# Nanobody substitutions against a bacterial methyltransferase

A tryptophan on one of the target's strands lay among the framework and CDR3 side chains of the starting binder, a 117-residue nanobody. The target was a bacterial class I SAM-dependent methyltransferase, possibly a single domain of it. Every structure and binding outcome here was computed, and none was measured.

Target sequence: MDVFSTEKYNSFLQTRTWEVCSNGGFWSNEKYVAFYGNYKYSPNVTLEQTSIIKDSGVFQYYIWNTCFTKETLISEAQEAGFKLRGVWADVAGSVYSDKTFTLAMLFEK

Starting nanobody: EVQLVESGGGLVQPGGSLRLSCAASGGIIRDYNMGWFRQAPGKEREFVAAIIAGGAFTAYADSVKGRFTISADNSKNTAYLQMNSLKPEDTAVYYCAKNRFGIGDDWGQGTLVTVSS

Modelled complex:
């Protein structure tokens, strides 16, 4: 399995940005206003908010992520009865460090 | 760099009105899209209204349509948000914002509006 690490959380910027697409854009062929909010909630939770304001209505999207340390992910898996078999930075097998933004672990029941 | 200062917030009773001002310095607002956003305690920031450069069009959140009006006075280099028929759910810190091309991140410091009996 893979998840975001707490290094991803620590590096995550709490931005508030917006744009006007007068002739349409990525979200719609209609003109729209887009607002992008990035939020950090202690501990280790991020929110990515997208609001699209069109003449036809307002559309909201929210992406919540929980970020893990190696230790907290191992602890949760062990409490569920799994045994750790390997740790990597990603599912492609990159070398893990405390600086990597993803954690990939192999568990065995 | 253009700086934005909001004013006009305060305590108002339900059904009342306020006009918020966003004075710009260090540049001319005529060339920018101007927006108002708000953030209630414990909640995420939300869009309120925008006026597009040159006054080509306006946009409003559904929750404020018909009650709020955004405008700009280029001679005073100031954007306004006229808020009528205020409700307790309009209570928030109101932020002025600007952008010109692409994604912008220019915000004022905010002005508090409290709608309460």
């Amino acid at each position: 399995m893979d998840v975001f690490s707490t290094e991803k959380y620590n590096s995550f910027l709490q931005t508030r940005t917006w744009e006007v697409c007068s002739n349409g854009g990525f979200w719609s062929n209609e003109k729209y206003v887009a607002f992008y909010g990035n939020y950090k909630y202690s501990p280790n939770v991020t929110l990515e908010q997208t609001s699209i304001i069109k003449d036809s209505g307002v559309f909201q999207y929210y992406i919540w992520n929980t970020c893990f340390t190696k230790e907290t992910l191992i602890s949760e898996a062990q409490e569920a009865g799994f045994k750790l078999r390997g740790v990597w930075a990603d599912v492609a097998g990159s070398v893990y460090s405390d600086k990597t933004f993803t954690l990939a672990m192999l568990f065995e029941k | 760099e253009v700086q934005l200062v909001e004013s006009g917030g305060g305590l108002v009773q339900p059904g009342g009105s306020l006009r918020l001002s966003c004075a710009a310095s260090g540049g001319i607002i005529r060339d920018y899209n101007m927006g108002w956003f708000r953030q209630a305690p414990g909640k995420e920031r939300e869009f309120v209204a925008a006026i597009i450069a040159g006054g080509a069009f306006t946009a409003y959140a559904d929750s404020v349509k018909g009650r709020f009006t955004i405008s700009a006075d280029n001679s005073k280099n100031t954007a306004y948000l006229q808020m009528n028929s205020l409700k307790p759910e309009d209570t928030a810190v109101y932020y002025c914002a600007k952008n010109r091309f692409g994604i912008g991140d220019d915000w004022g410091q905010g002005t508090l509006v409290t709608v309460s009996s």

Numbering runs sequentially along each chain, without an antibody scheme. Each mutant was made from the running best and compared with it.

## Glycine in place of Ala56, arginine in place of Asn99

The binder's Ala56, in CDR2, had no consistent target contact. Asn99, in CDR3, rested against target Trp18 and hydrogen-bonded to its backbone. The pair was predicted to be strongly deleterious, and the mutant could not be placed reliably. Arginine may have been too long there, but the glycine could also have contributed.

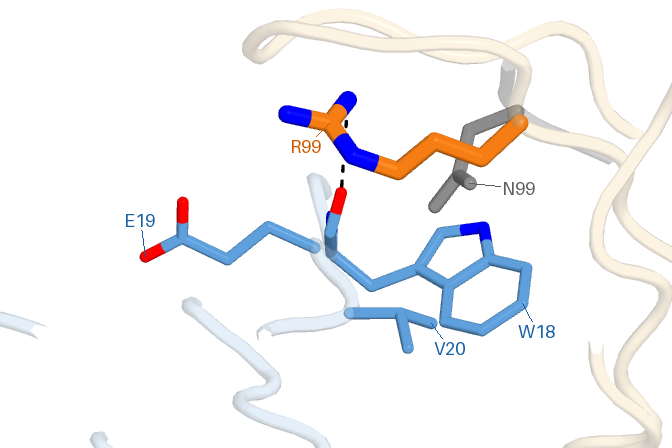
Arginine (orange) in place of Asn99 (gray), with target Trp18, Glu19 and Val20 (blue). Throughout, dashed lines are the polar contacts of just the one model drawn; the text follows the consensus of the predictions, so the two can differ.

## Histidine in place of Asn99

This substitution changed only the binder's Asn99, the backbone partner of target Trp18. It was predicted to be harmful. Histidine touched target Trp18, Glu19 and Val20 but lost the hydrogen bond. The binder's Lys98 gained a backbone bond to Trp18, which apparently did not compensate.

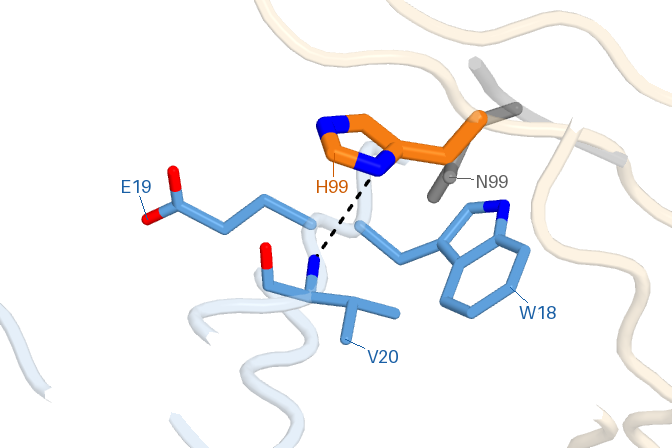
Histidine in place of Asn99, near target Trp18, Glu19 and Val20.

## Asparagine in place of Ile52, serine in place of Gly102

Ile52, in the binder's CDR2, lay against target Val20, while Gly102 in CDR3 grazed target Trp18 and Glu19. By the model, this mutant was far less likely to bind, and its position was uncertain. A polar amide probably suited valine poorly, though the two effects could not be separated.

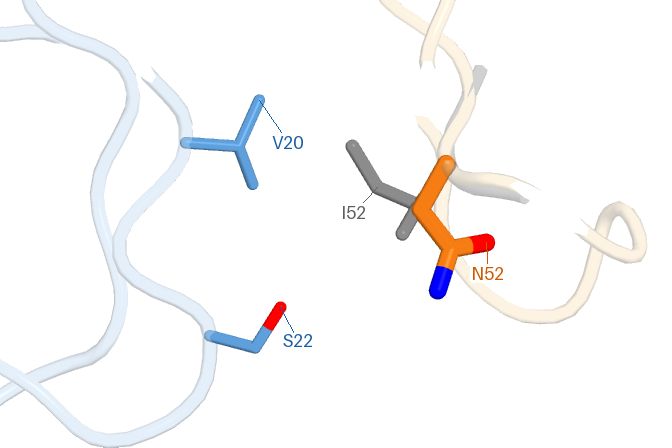
Asparagine in place of Ile52, superimposed on the earlier pose, with target Val20 and Ser22.

## Tyrosine in place of Ile52, methionine in place of Lys98

The binder's Ile52 met target Val20, and Lys98 in CDR3 only brushed target Trp18. Together the substitutions were predicted to be very harmful, leaving no dependable pose. Tyrosine may have crowded the valine, but methionine was not tested separately.

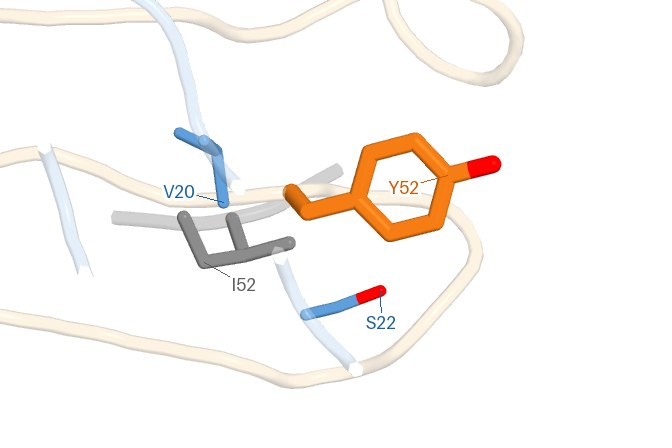
Tyrosine in place of Ile52, near target Val20 and Ser22.

## Glycine in place of Asn33

Asn33, in the binder's CDR1, also leaned on target Val20. Removing its side chain was predicted to be strongly deleterious, and the model found no convincing arrangement. Glycine probably left Val20 less covered and may have loosened the loop.

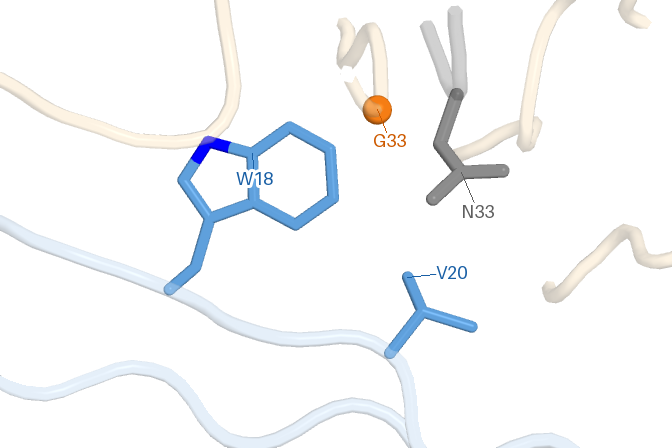
Glycine in place of Asn33, near target Trp18 and Val20.

## Methionine in place of Ile103

The binder's Ile103, in CDR3, touched target Thr17, Glu19 and Tyr36. The substitution was predicted to be neutral and was not carried forward. Methionine kept those contacts and added target Trp18, suggesting room for another hydrophobic side chain of similar size.

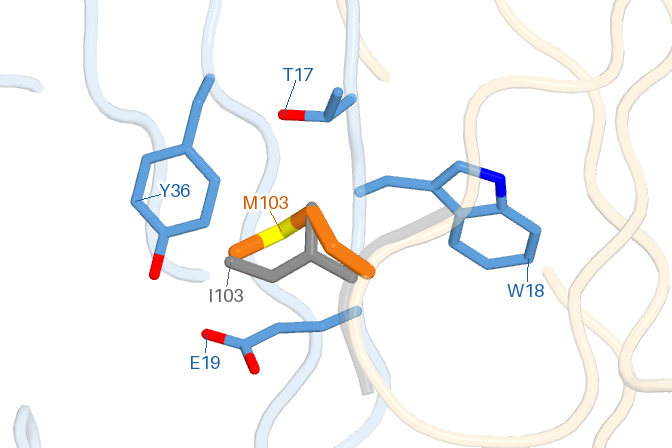
Methionine in place of Ile103, with target Thr17, Trp18, Glu19 and Tyr36.

## Isoleucine in place of Gly102

The binder's Gly102 had only glancing contact with target Trp18 and Glu19. The model rated this mutant much less likely to bind and gave it no trustworthy pose. A side chain branched next to the backbone may have restricted the bend of CDR3.

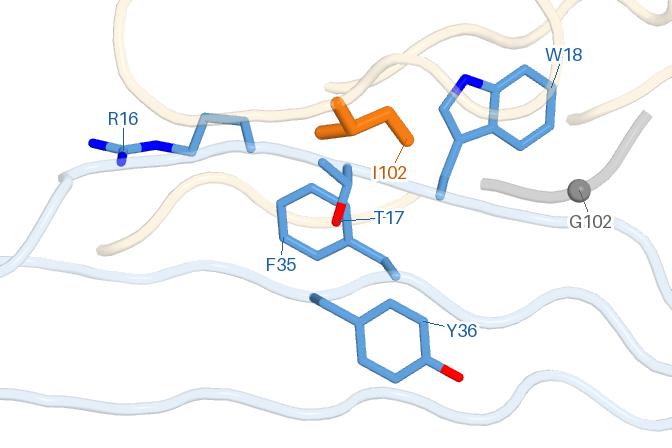
Isoleucine in place of Gly102, superimposed on the earlier pose, with target Arg16, Thr17, Trp18, Phe35 and Tyr36.

## Glycine in place of Asn99

Here the binder's Asn99, which touched and hydrogen-bonded to target Trp18, lost its side chain entirely. This was predicted to be very harmful, with no settled placement. Taken with the histidine result, it suggested that asparagine's size and polar group both suited this strand.

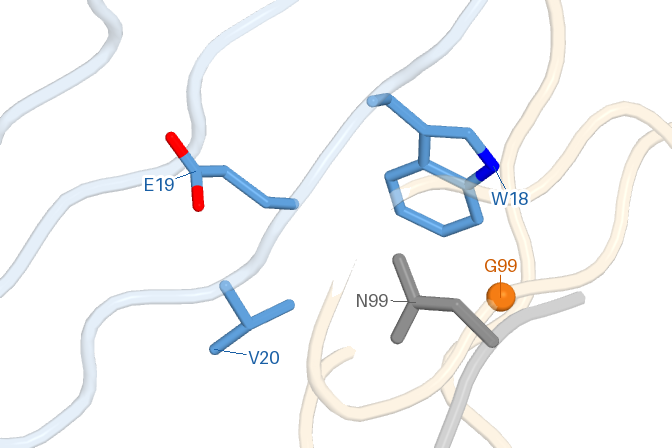
Glycine in place of Asn99, near target Trp18, Glu19 and Val20.

## Proline in place of Ala59

Ala59, in the binder's CDR2, lightly touched target Val33 and Ile53. Proline was predicted to be beneficial, and this mutant became the running best. Its own contacts stayed faint, but the binder's Phe57 exchanged target Ser22 for Tyr32. Proline may have stiffened the backbone and repositioned that ring, since its direct contacts did not explain the gain.

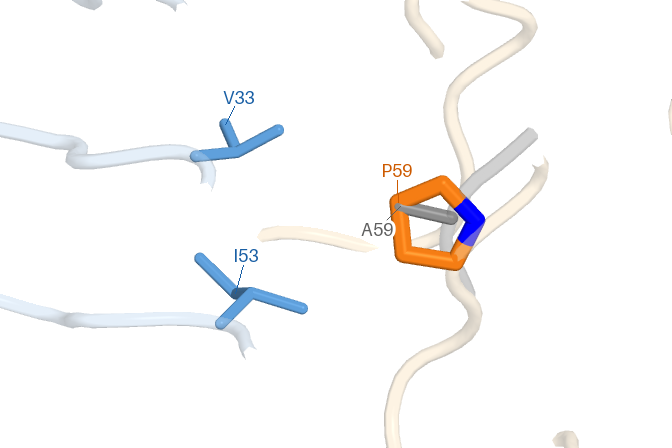
Proline in place of Ala59, near target Val33 and Ile53.

## Tryptophan in place of Phe57, aspartate in place of Gly102

The binder's Phe57, in CDR2, now lay against target Lys31 and Tyr32, and Gly102 skimmed target Trp18 and Glu19. The pair was predicted to be helpful, and both joined Pro59 in the running best.

Tryptophan kept the old contacts, reached target Val33 and hydrogen-bonded to target Asp55, as its ring NH allows. Asp102 touched target Val20 and formed a backbone-to-backbone hydrogen bond with it, while the binder's Lys98 gained a backbone bond to Trp18. Either substitution, or both, could have supplied the benefit.

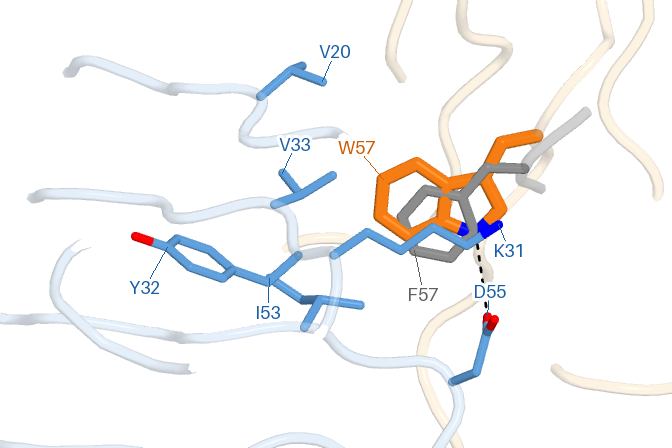
Tryptophan in place of Phe57, with target Val20, Lys31, Tyr32, Val33, Ile53 and Asp55.

## Phenylalanine in place of Trp57, arginine in place of Asn99

The binder's Trp57 engaged target Lys31, Tyr32, Val33 and Asp55, and Asn99 bonded to target Trp18. By the model, binding became far less likely. Phenylalanine lost Val33 and Asp55. Arginine kept the Trp18 bond, but the binder's Gly104 lost its own, and Ile103 left target Thr17 and Glu19. New contacts, from the binder's Ile52 to Val33 and Asp105 to Trp18, evidently fell short. Changes in both loops may have mattered.

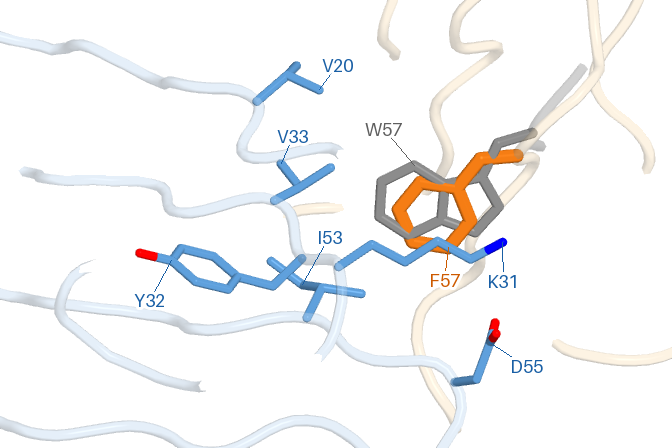
Phenylalanine in place of Trp57, with target Val20, Lys31, Tyr32, Val33, Ile53 and Asp55.

## Methionine in place of Ala97

Ala97, at the base of the binder's CDR3, sat against target Trp18. The substitution was predicted to be strongly deleterious. Methionine still touched Trp18, as the binder's Ala50 now did. However, Gly104 lost its backbone bond to Trp18, Ile103 lost target Glu19, and framework Phe47 lost target Val33. The added bulk probably pushed the surfaces out of register.

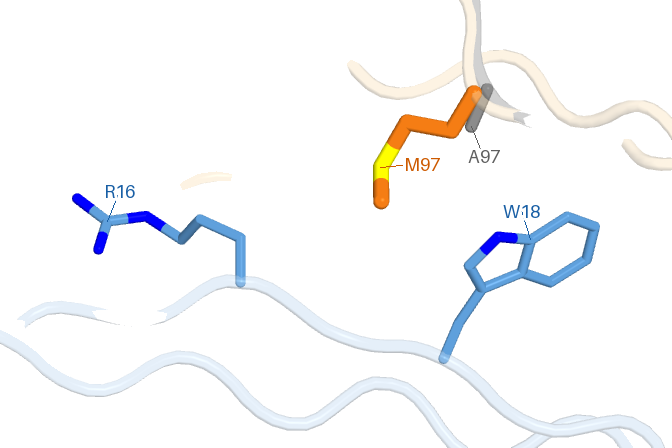
Methionine in place of Ala97, near target Arg16 and Trp18.

## Glutamate in place of Trp57

The binder's Trp57 spanned target Lys31 through Val33 and bonded to Asp55. Glutamate was predicted to be very harmful. It formed a salt bridge with Lys31, and the binder's Asn33 reached target Trp18, but the Tyr32, Val33 and Asp55 contacts vanished. A charge pair apparently could not replace the broad ring.

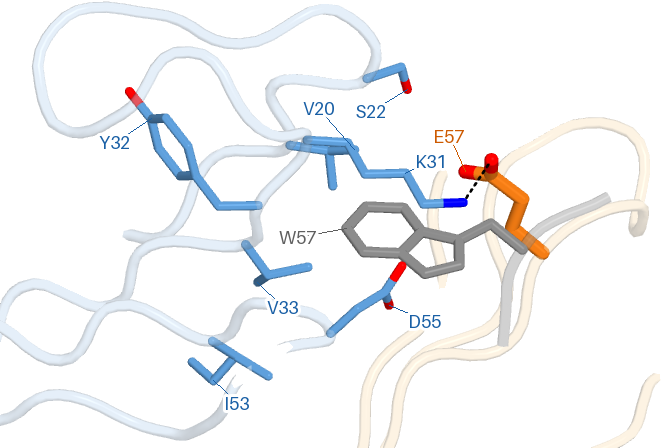
Glutamate in place of Trp57, with target Val20, Ser22, Lys31, Tyr32, Val33, Ile53 and Asp55.

## Phenylalanine in place of Asp102, isoleucine in place of Gly104

The binder's Asp102 and Gly104 made backbone hydrogen bonds to target Val20 and Trp18, respectively. This mutant was less likely to bind, by the model. Both bonds disappeared: Phe102 had no lasting contact, and Ile104 just grazed target Thr17. One or both bulky side chains probably kept CDR3 from lying along the strand.

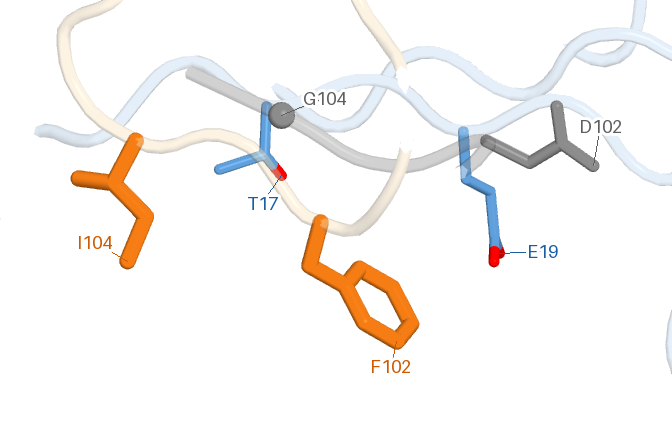
Isoleucine in place of Gly104 and phenylalanine in place of Asp102, with the old binder superimposed on the new pose, near target Thr17 and Glu19.

## Phenylalanine in place of Trp57, glycine in place of Ile103

The binder's Trp57 contacted target Lys31, Tyr32, Val33 and Asp55, while Ile103 covered target Thr17 and Glu19. The combination was predicted to be strongly deleterious. Phenylalanine retained only Lys31 and Tyr32, and Gly103 made no persistent contact. The binder's Lys98 and Gly104 lost their bonds to target Trp18, although Asp105 gained one. Ile103 may have steadied the loop, but its effect was not isolated.

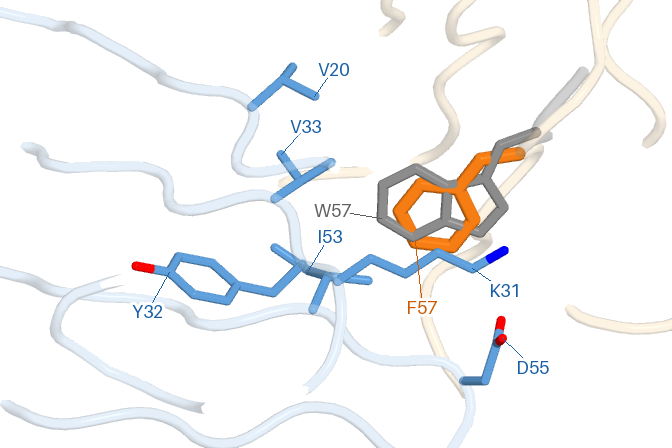
Phenylalanine in place of Trp57, with target Val20, Lys31, Tyr32, Val33, Ile53 and Asp55.

## Glutamine in place of Trp57

Glutamine replaced the binder's ring that lay across target Lys31, Tyr32 and Val33 and bonded to Asp55. It was predicted to be very harmful, and no reliable pose emerged. Glutamine can also donate a hydrogen bond, so that ability alone seemed insufficient without the aromatic surface.

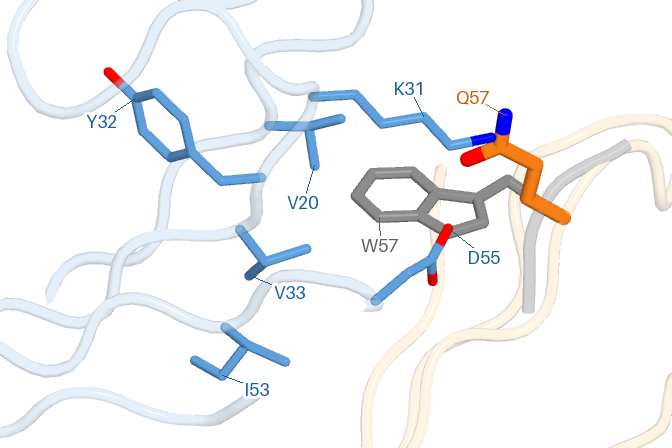
Glutamine in place of Trp57, superimposed on the earlier pose, with target Val20, Lys31, Tyr32, Val33, Ile53 and Asp55.

## What the predictions favor

The best design overall carried Trp57, Pro59 and Asp102. It was predicted to be more likely to bind than the start, and its modelled interface was moderately confident.

Final nanobody: EVQLVESGGGLVQPGGSLRLSCAASGGIIRDYNMGWFRQAPGKEREFVAAIIAGGAWTPYADSVKGRFTISADNSKNTAYLQMNSLKPEDTAVYYCAKNRFDIGDDWGQGTLVTVSS

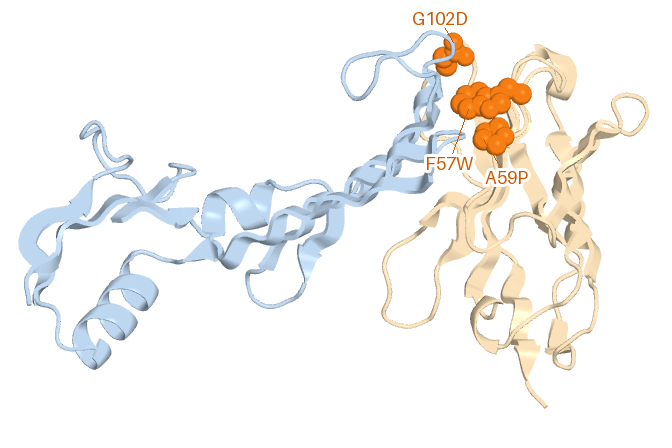
The final complex, with the target pale blue, the binder pale orange and side chains that differ from the start as orange spheres.

The predictions favored a CDR3 lying close along the target strand at Trp18 and Val20. That meant a small alanine at binder position 97, asparagine at 99, isoleucine or methionine at 103, and backbone bonds from Lys98, Asp102 and Gly104. The binder's Asn33 and Ile52 covered Val20. In CDR2, the model preferred proline at 59 and tryptophan at 57, facing target Lys31 through Val33 and Asp55.

The framework contacts went untested. The binder's Phe37 and Trp107 met target Trp18 and Phe35, Phe47 met Val33 and Ile53, and Glu44 and Arg45 hydrogen-bonded to target Tyr41, Tyr39 and Gln49.

The predictions argued against bulk at binder position 97, isoleucine at 102, glycine at 33, any of the tested replacements for Asn99, and trading the ring at 57 for a flexible polar side chain.